# Editing a minibinder against an actinomycete glycosyltransferase

The target is a glycosyltransferase from Actinomycetes, or possibly one domain of it; such enzymes transfer sugars to other molecules. The site combines a long helix near the target's C-terminus with neighboring loops and shorter helices.

Target sequence: PGRARRHRLLACGRLVPRKGYDLAIRALSRIPNTELLLAGGPPPEHLDGEPEARRLRELADREGVGDRVHLLGAVDPARMPALMRSAALVLCTPVYEPFGIVPLEAMACAVPVVATDVGGHRDSVADGRTGRLVTPGDPDAVAAAVRDLLGSDRVRRRYGTAGRARVLARFTWPRVADGVEQVYRRLTAGHELKSEVA

The starting binder has four helices and 81 residues, so any higher residue number belongs to the target.

Starting binder: RARLSESERRRLRFAAAIMLRSARDSGDPAFARLLERFIDALYRGDDEAIREQLVRVFRRLAPSSDDPDTRRRMGRVLARR

All structures and outcomes here come from computer prediction, with nothing measured in a lab. Each design is compared with the working design, the best so far, and its edits are kept only if it does better.

## Helices 3 and 4 and the middle of helix 1

What does R51V do in helix 3? It is predicted to impair binding. Binder Arg51 has no consistent target contact, yet with valine the binder cannot be placed reliably. The contacts do not explain why.

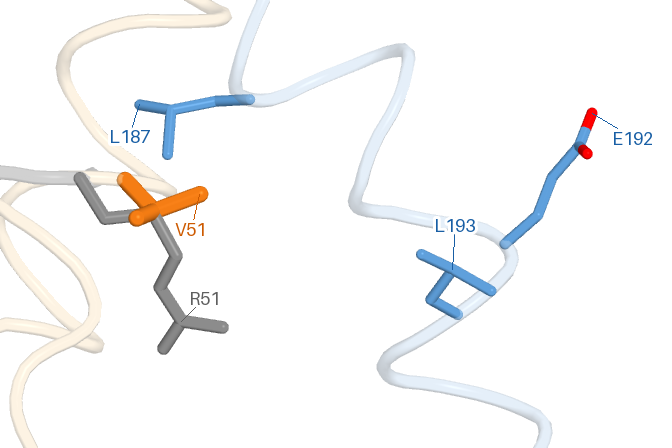
R51V near target Leu187, Glu192 and Leu193, with the old side chain gray, the new one orange and target residues blue. In every panel, a dashed line is a polar contact in that particular model; the text counts only contacts that most of the models share.

How does L20Y in helix 1 fare? It is expected to give a stronger binder and becomes the working design. Leucine lies against target Phe99 and Ile101, while tyrosine keeps only Phe99, and binder Tyr43 leaves target Tyr96. Pairing one aromatic ring with another may outweigh those losses.

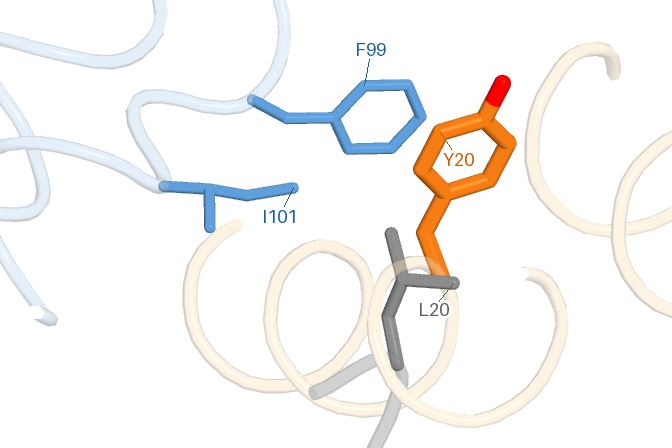
L20Y beside target Phe99 and Ile101.

What about T70Q in helix 4? This design underperforms in silico. Threonine grazes target Pro174 and Ala177, whereas glutamine finds no lasting partner. The binder shifts, and although Tyr43 regains Tyr96, Met19 leaves target Trp173 and Arg73 loses its salt bridges to target Asp178 and Glu181.

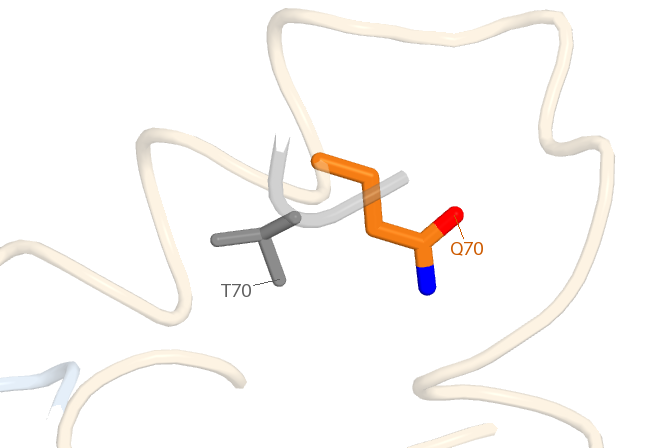
T70Q, with the old binder overlaid on the new pose and no target residue close enough to draw.

Does A17S in helix 1 matter? It is predicted to be damaging. Alanine sits against target Phe99, but serine only brushes Phe99 and Ile101. A hydroxyl probably suits this nonpolar patch less well, even though binder Arg24 gains a salt bridge to target Glu105.

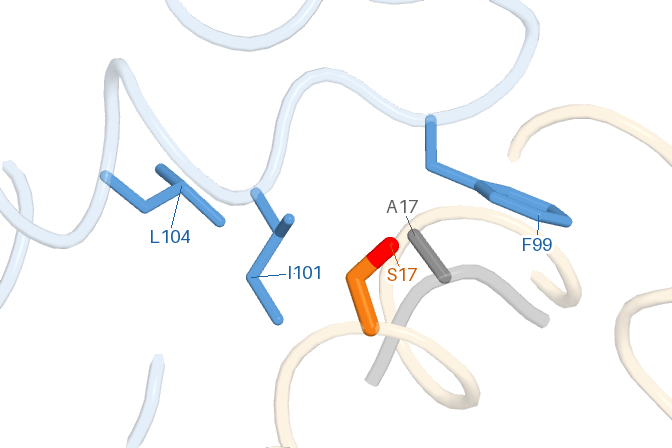
A17S with target Phe99, Ile101 and Leu104.

## From the N-terminal loop across the helical face

What happens with E8L, early in helix 1? The design is expected to be a much weaker binder. Glu8 rests against target Val183 and Arg186 and forms a salt bridge with the arginine. With leucine, no dependable pose emerges, suggesting that a nonpolar side chain cannot replace the charge pair.

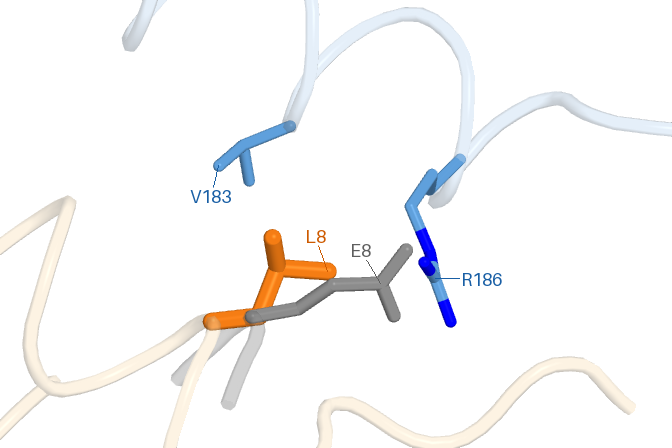
E8L beside target Val183 and Arg186.

How does R13H+Y20M+F58Y, spanning helices 1 and 3, compare? It is predicted to impair binding. His13 trades the arginine's salt bridge with target Asp123 for contact with Pro98 and Phe99, while Met20 loses Phe99. Tyr58 stays against target Tyr184 and hydrogen-bonds to Glu181, which the phenylalanine simply lay against. The binder also shifts, and the loss cannot be assigned to any one edit.

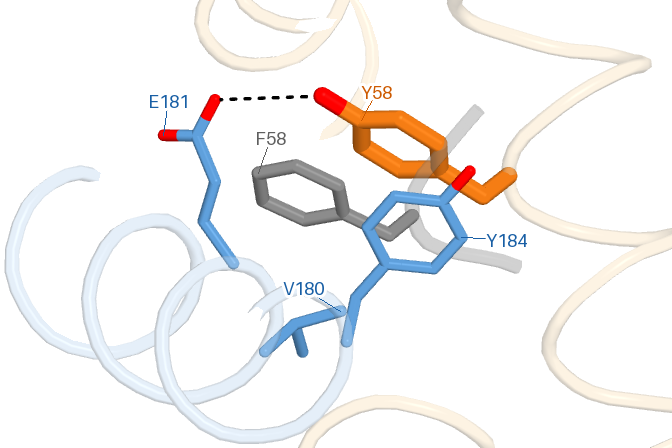
F58Y with target Val180, Glu181 and Tyr184.

What does L4K do in the N-terminal loop? It is predicted to be severely damaging. Binder Leu4 nestles against target Leu187, and the lysine design has no reliable placement. A charged side chain likely disrupts a hydrophobic anchor at this end of the site.

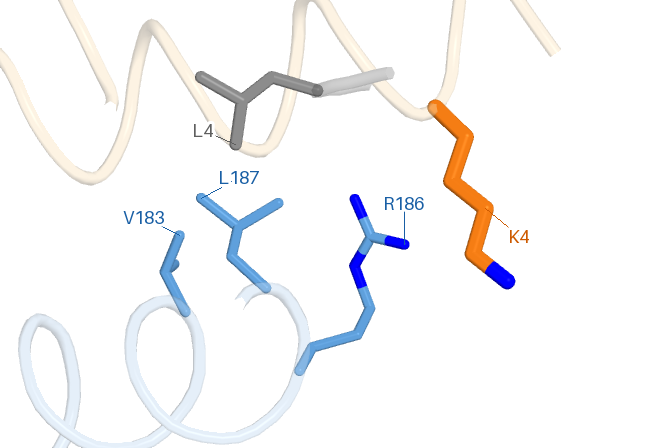
L4K, overlaid on the earlier design's pose, with target Val183, Arg186 and Leu187.

And S22V in helix 1? A weaker binder is expected. Serine lies against target Trp173, but valine makes no stable contact, although binder Tyr43 picks up target Pro98. The branched side chain may fit poorly despite being more hydrophobic.

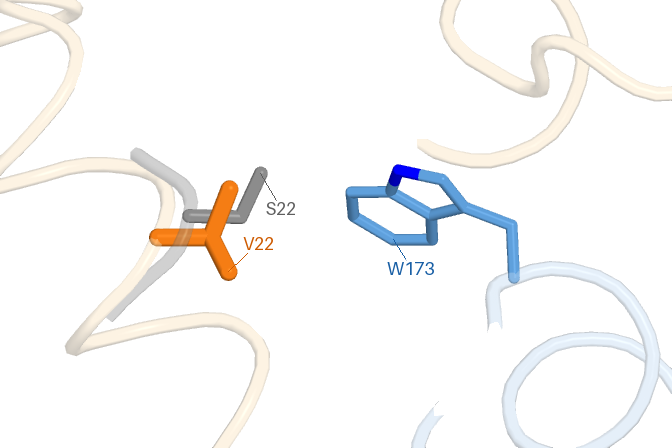
S22V beside target Trp173, with the old binder overlaid on the new pose.

What comes of V77I in helix 4? It underperforms in silico. Valine fits against target Tyr184 and Arg185, and isoleucine holds neither. New contacts from binder Arg10 to target Asp123 and from Tyr43 to Tyr96 do not compensate. The extra carbon may be awkward to accommodate.

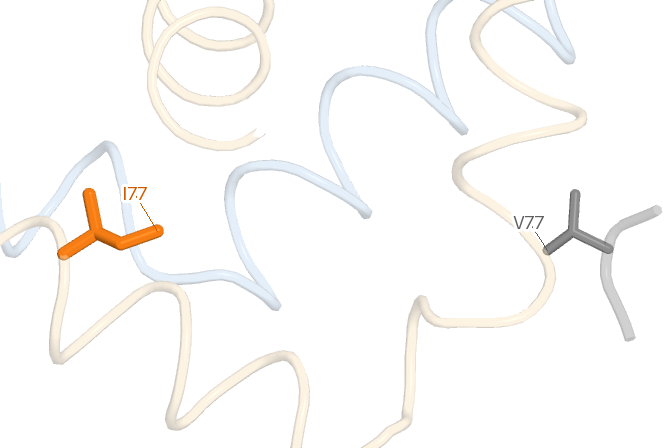
V77I, with the old binder overlaid on the new pose and no target residue within drawing range.

What if helix 1 and a later loop change together, as R13E+R24W+D66P? The combination is predicted to be damaging. Glu13 loses the salt bridge to target Asp123 and just skims Pro98. Trp24 gives up the arginine's faint contact with Ile101, while Pro66 sits more closely against Trp173 than aspartate did. Binder Leu12 also leaves target Val180. Charge reversal near Asp123 is a plausible cause, but this design does not isolate it.

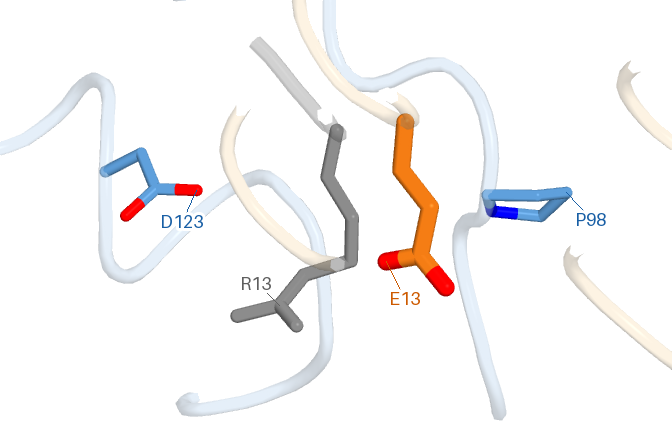
R13E with target Pro98 and Asp123.

## Helix 1 and the loop before it

How does F14Q fare? It is predicted to be advantageous and joins L20Y in the working design. Phenylalanine touches target Ser124, Arg170 and Phe171; glutamine keeps only Phe171. Nearby, binder Ala15 gains Val176, Ile18 gains Trp173 and Arg24 pairs with Glu105, though Arg11 leaves Gly179 and Arg73 leaves Asp178. A slimmer, polar side chain may suit this partly polar spot and let the helix settle.

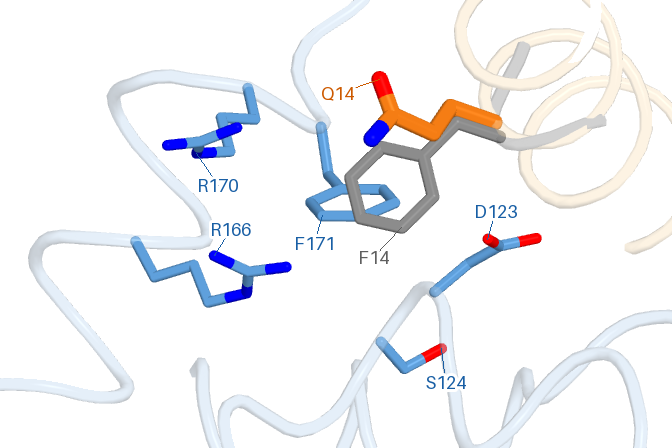
F14Q among target Asp123, Ser124, Arg166, Arg170 and Phe171.

What is the effect of A2P? It is predicted to impair binding. Alanine lightly touches target Arg186 and Leu187, whereas proline sits firmly against Leu187, and binder Arg11 regains Gly179. These gains leave the outcome unexplained.

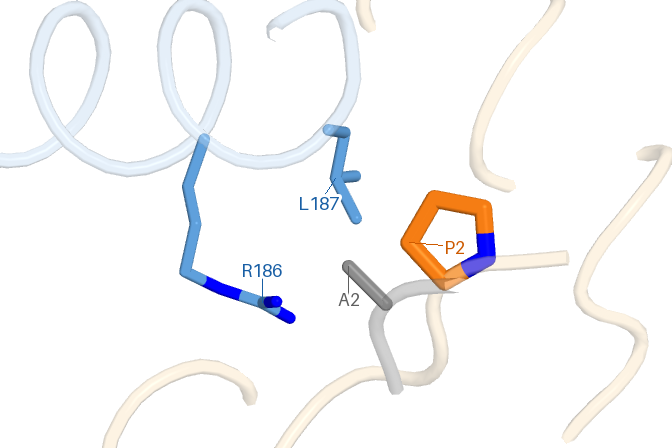
A2P beside target Arg186 and Leu187.

And M19T? This design is expected to be a weaker binder. Methionine lies against target Trp173, which the shorter threonine hardly reaches. Binder Glu8, Arg13 and Ala15 also lose close contacts, while Arg11 and Arg73 regain theirs. Threonine's lower helix propensity may contribute.

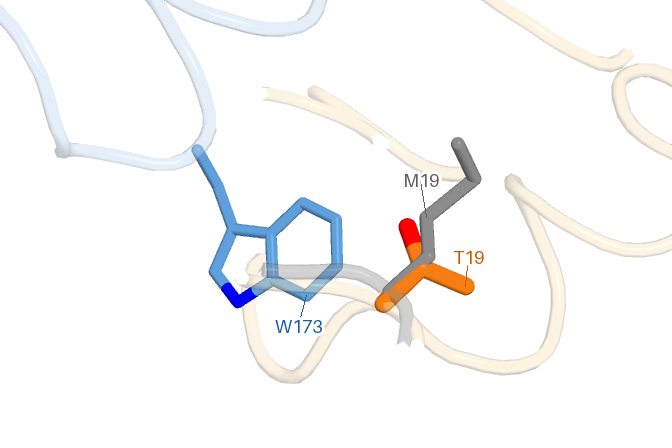
M19T beside target Trp173.

What does R13K do? It underperforms sharply in silico. Arginine forms a salt bridge with target Asp123, but lysine lies against Phe99 instead. Binder Ile18 loses Trp173, and Tyr43 loses its hydrogen bond to the backbone of target Gly120. Positive charge alone seems insufficient, perhaps because the bridge needs arginine's reach and forked tip. The histidine and glutamate designs lost that bridge too.

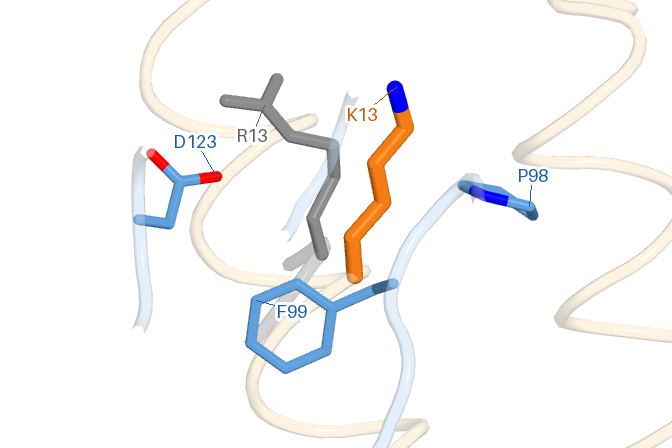
R13K with target Pro98, Phe99 and Asp123.

## Along the target's C-terminal helix

How does R59N in helix 3 compare? It is predicted to impair binding greatly. Arginine makes glancing contact with target Glu196, and asparagine with Tyr184. Lost charge attraction could contribute, but such light contacts do not account for so large an effect.

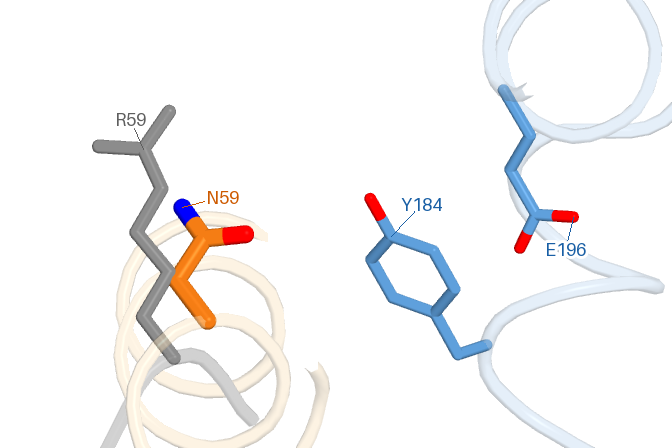
R59N with target Tyr184 and Glu196.

What about I18V+T70Q+G75E, in helices 1 and 4? The design is expected to be a much stronger binder and becomes the working design. Val18 keeps the isoleucine's contacts with target Phe171, Trp173 and Val176. Where Thr70 had no regular partner, Gln70 hydrogen-bonds to target Asp178 and the backbone of Pro174. Position 75 stays clear of the target as either glycine or glutamate.

Binder Arg11 and Arg73 regain Gly179 and Asp178, while Met19 and Ser22 leave Trp173. The smaller valine might make room, and glutamate might stabilize helix 4, but no single edit can be credited. T70Q alone underperformed in an earlier working design, so its effect appears to depend on context.

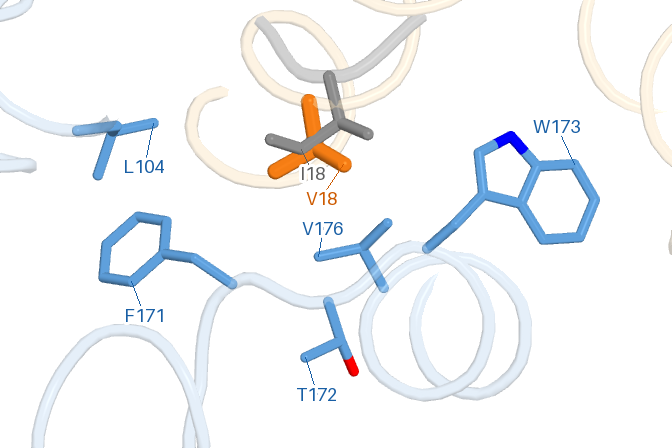
I18V with target Leu104, Phe171, Thr172, Trp173 and Val176.

What does R51H do in helix 3? It is predicted to be tolerated, with essentially no change, so Arg51 stays. In this working design the arginine rests against target Leu187, and histidine does the same. Histidine may preserve something that valine could not, though valine was tried in a different background.

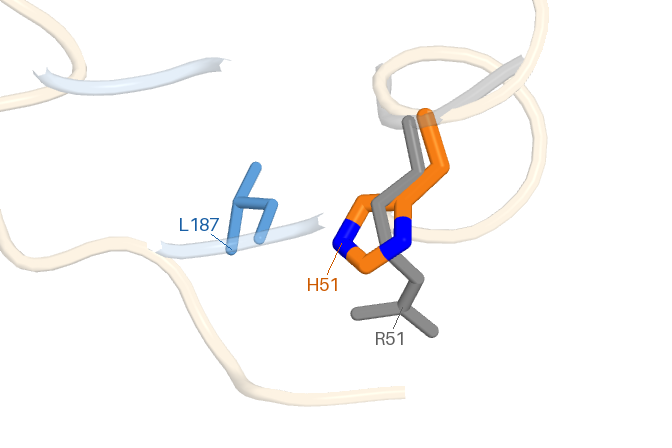
R51H beside target Leu187.

## The whole interface

The best design carries F14Q+I18V+L20Y+T70Q+G75E. It far outperforms the starting binder in silico, and its interface is predicted with confidence.

Final binder: RARLSESERRRLRQAAAVMYRSARDSGDPAFARLLERFIDALYRGDDEAIREQLVRVFRRLAPSSDDPDQRRRMERVLARR

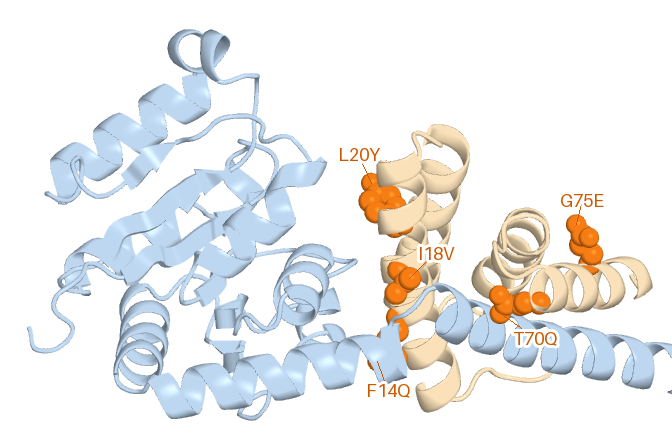
The final complex, with the target pale blue, the binder pale orange and side chains that differ from the start as orange spheres.

The predictions favor nonpolar cover along the target's long helix: binder Leu4 at Leu187, Leu12 at Val180 and Val183, and Phe58 and a compact Val77 at Tyr184. Val18 and Leu61 contact target Trp173. Around target Phe99, they favor a small, nonpolar Ala17 and an aromatic Tyr20, with Tyr43 hydrogen-bonding to the nearby backbone.

Polar partners complete the modelled interface: binder Glu8 with target Arg186, Arg13 with Asp123, and Arg73 with Asp178 and Glu181. Glutamine is favored over phenylalanine at binder position 14, and at position 70 only in the company of other edits.

The predictions argue against charge at binder position 4, a hydroxyl at 17, leucine at 8, lysine at 13, proline at 2, and the branched replacements tried at 19, 22, 51 and 77. They also favor keeping Arg59, a reminder that a residue with little visible contact can still matter.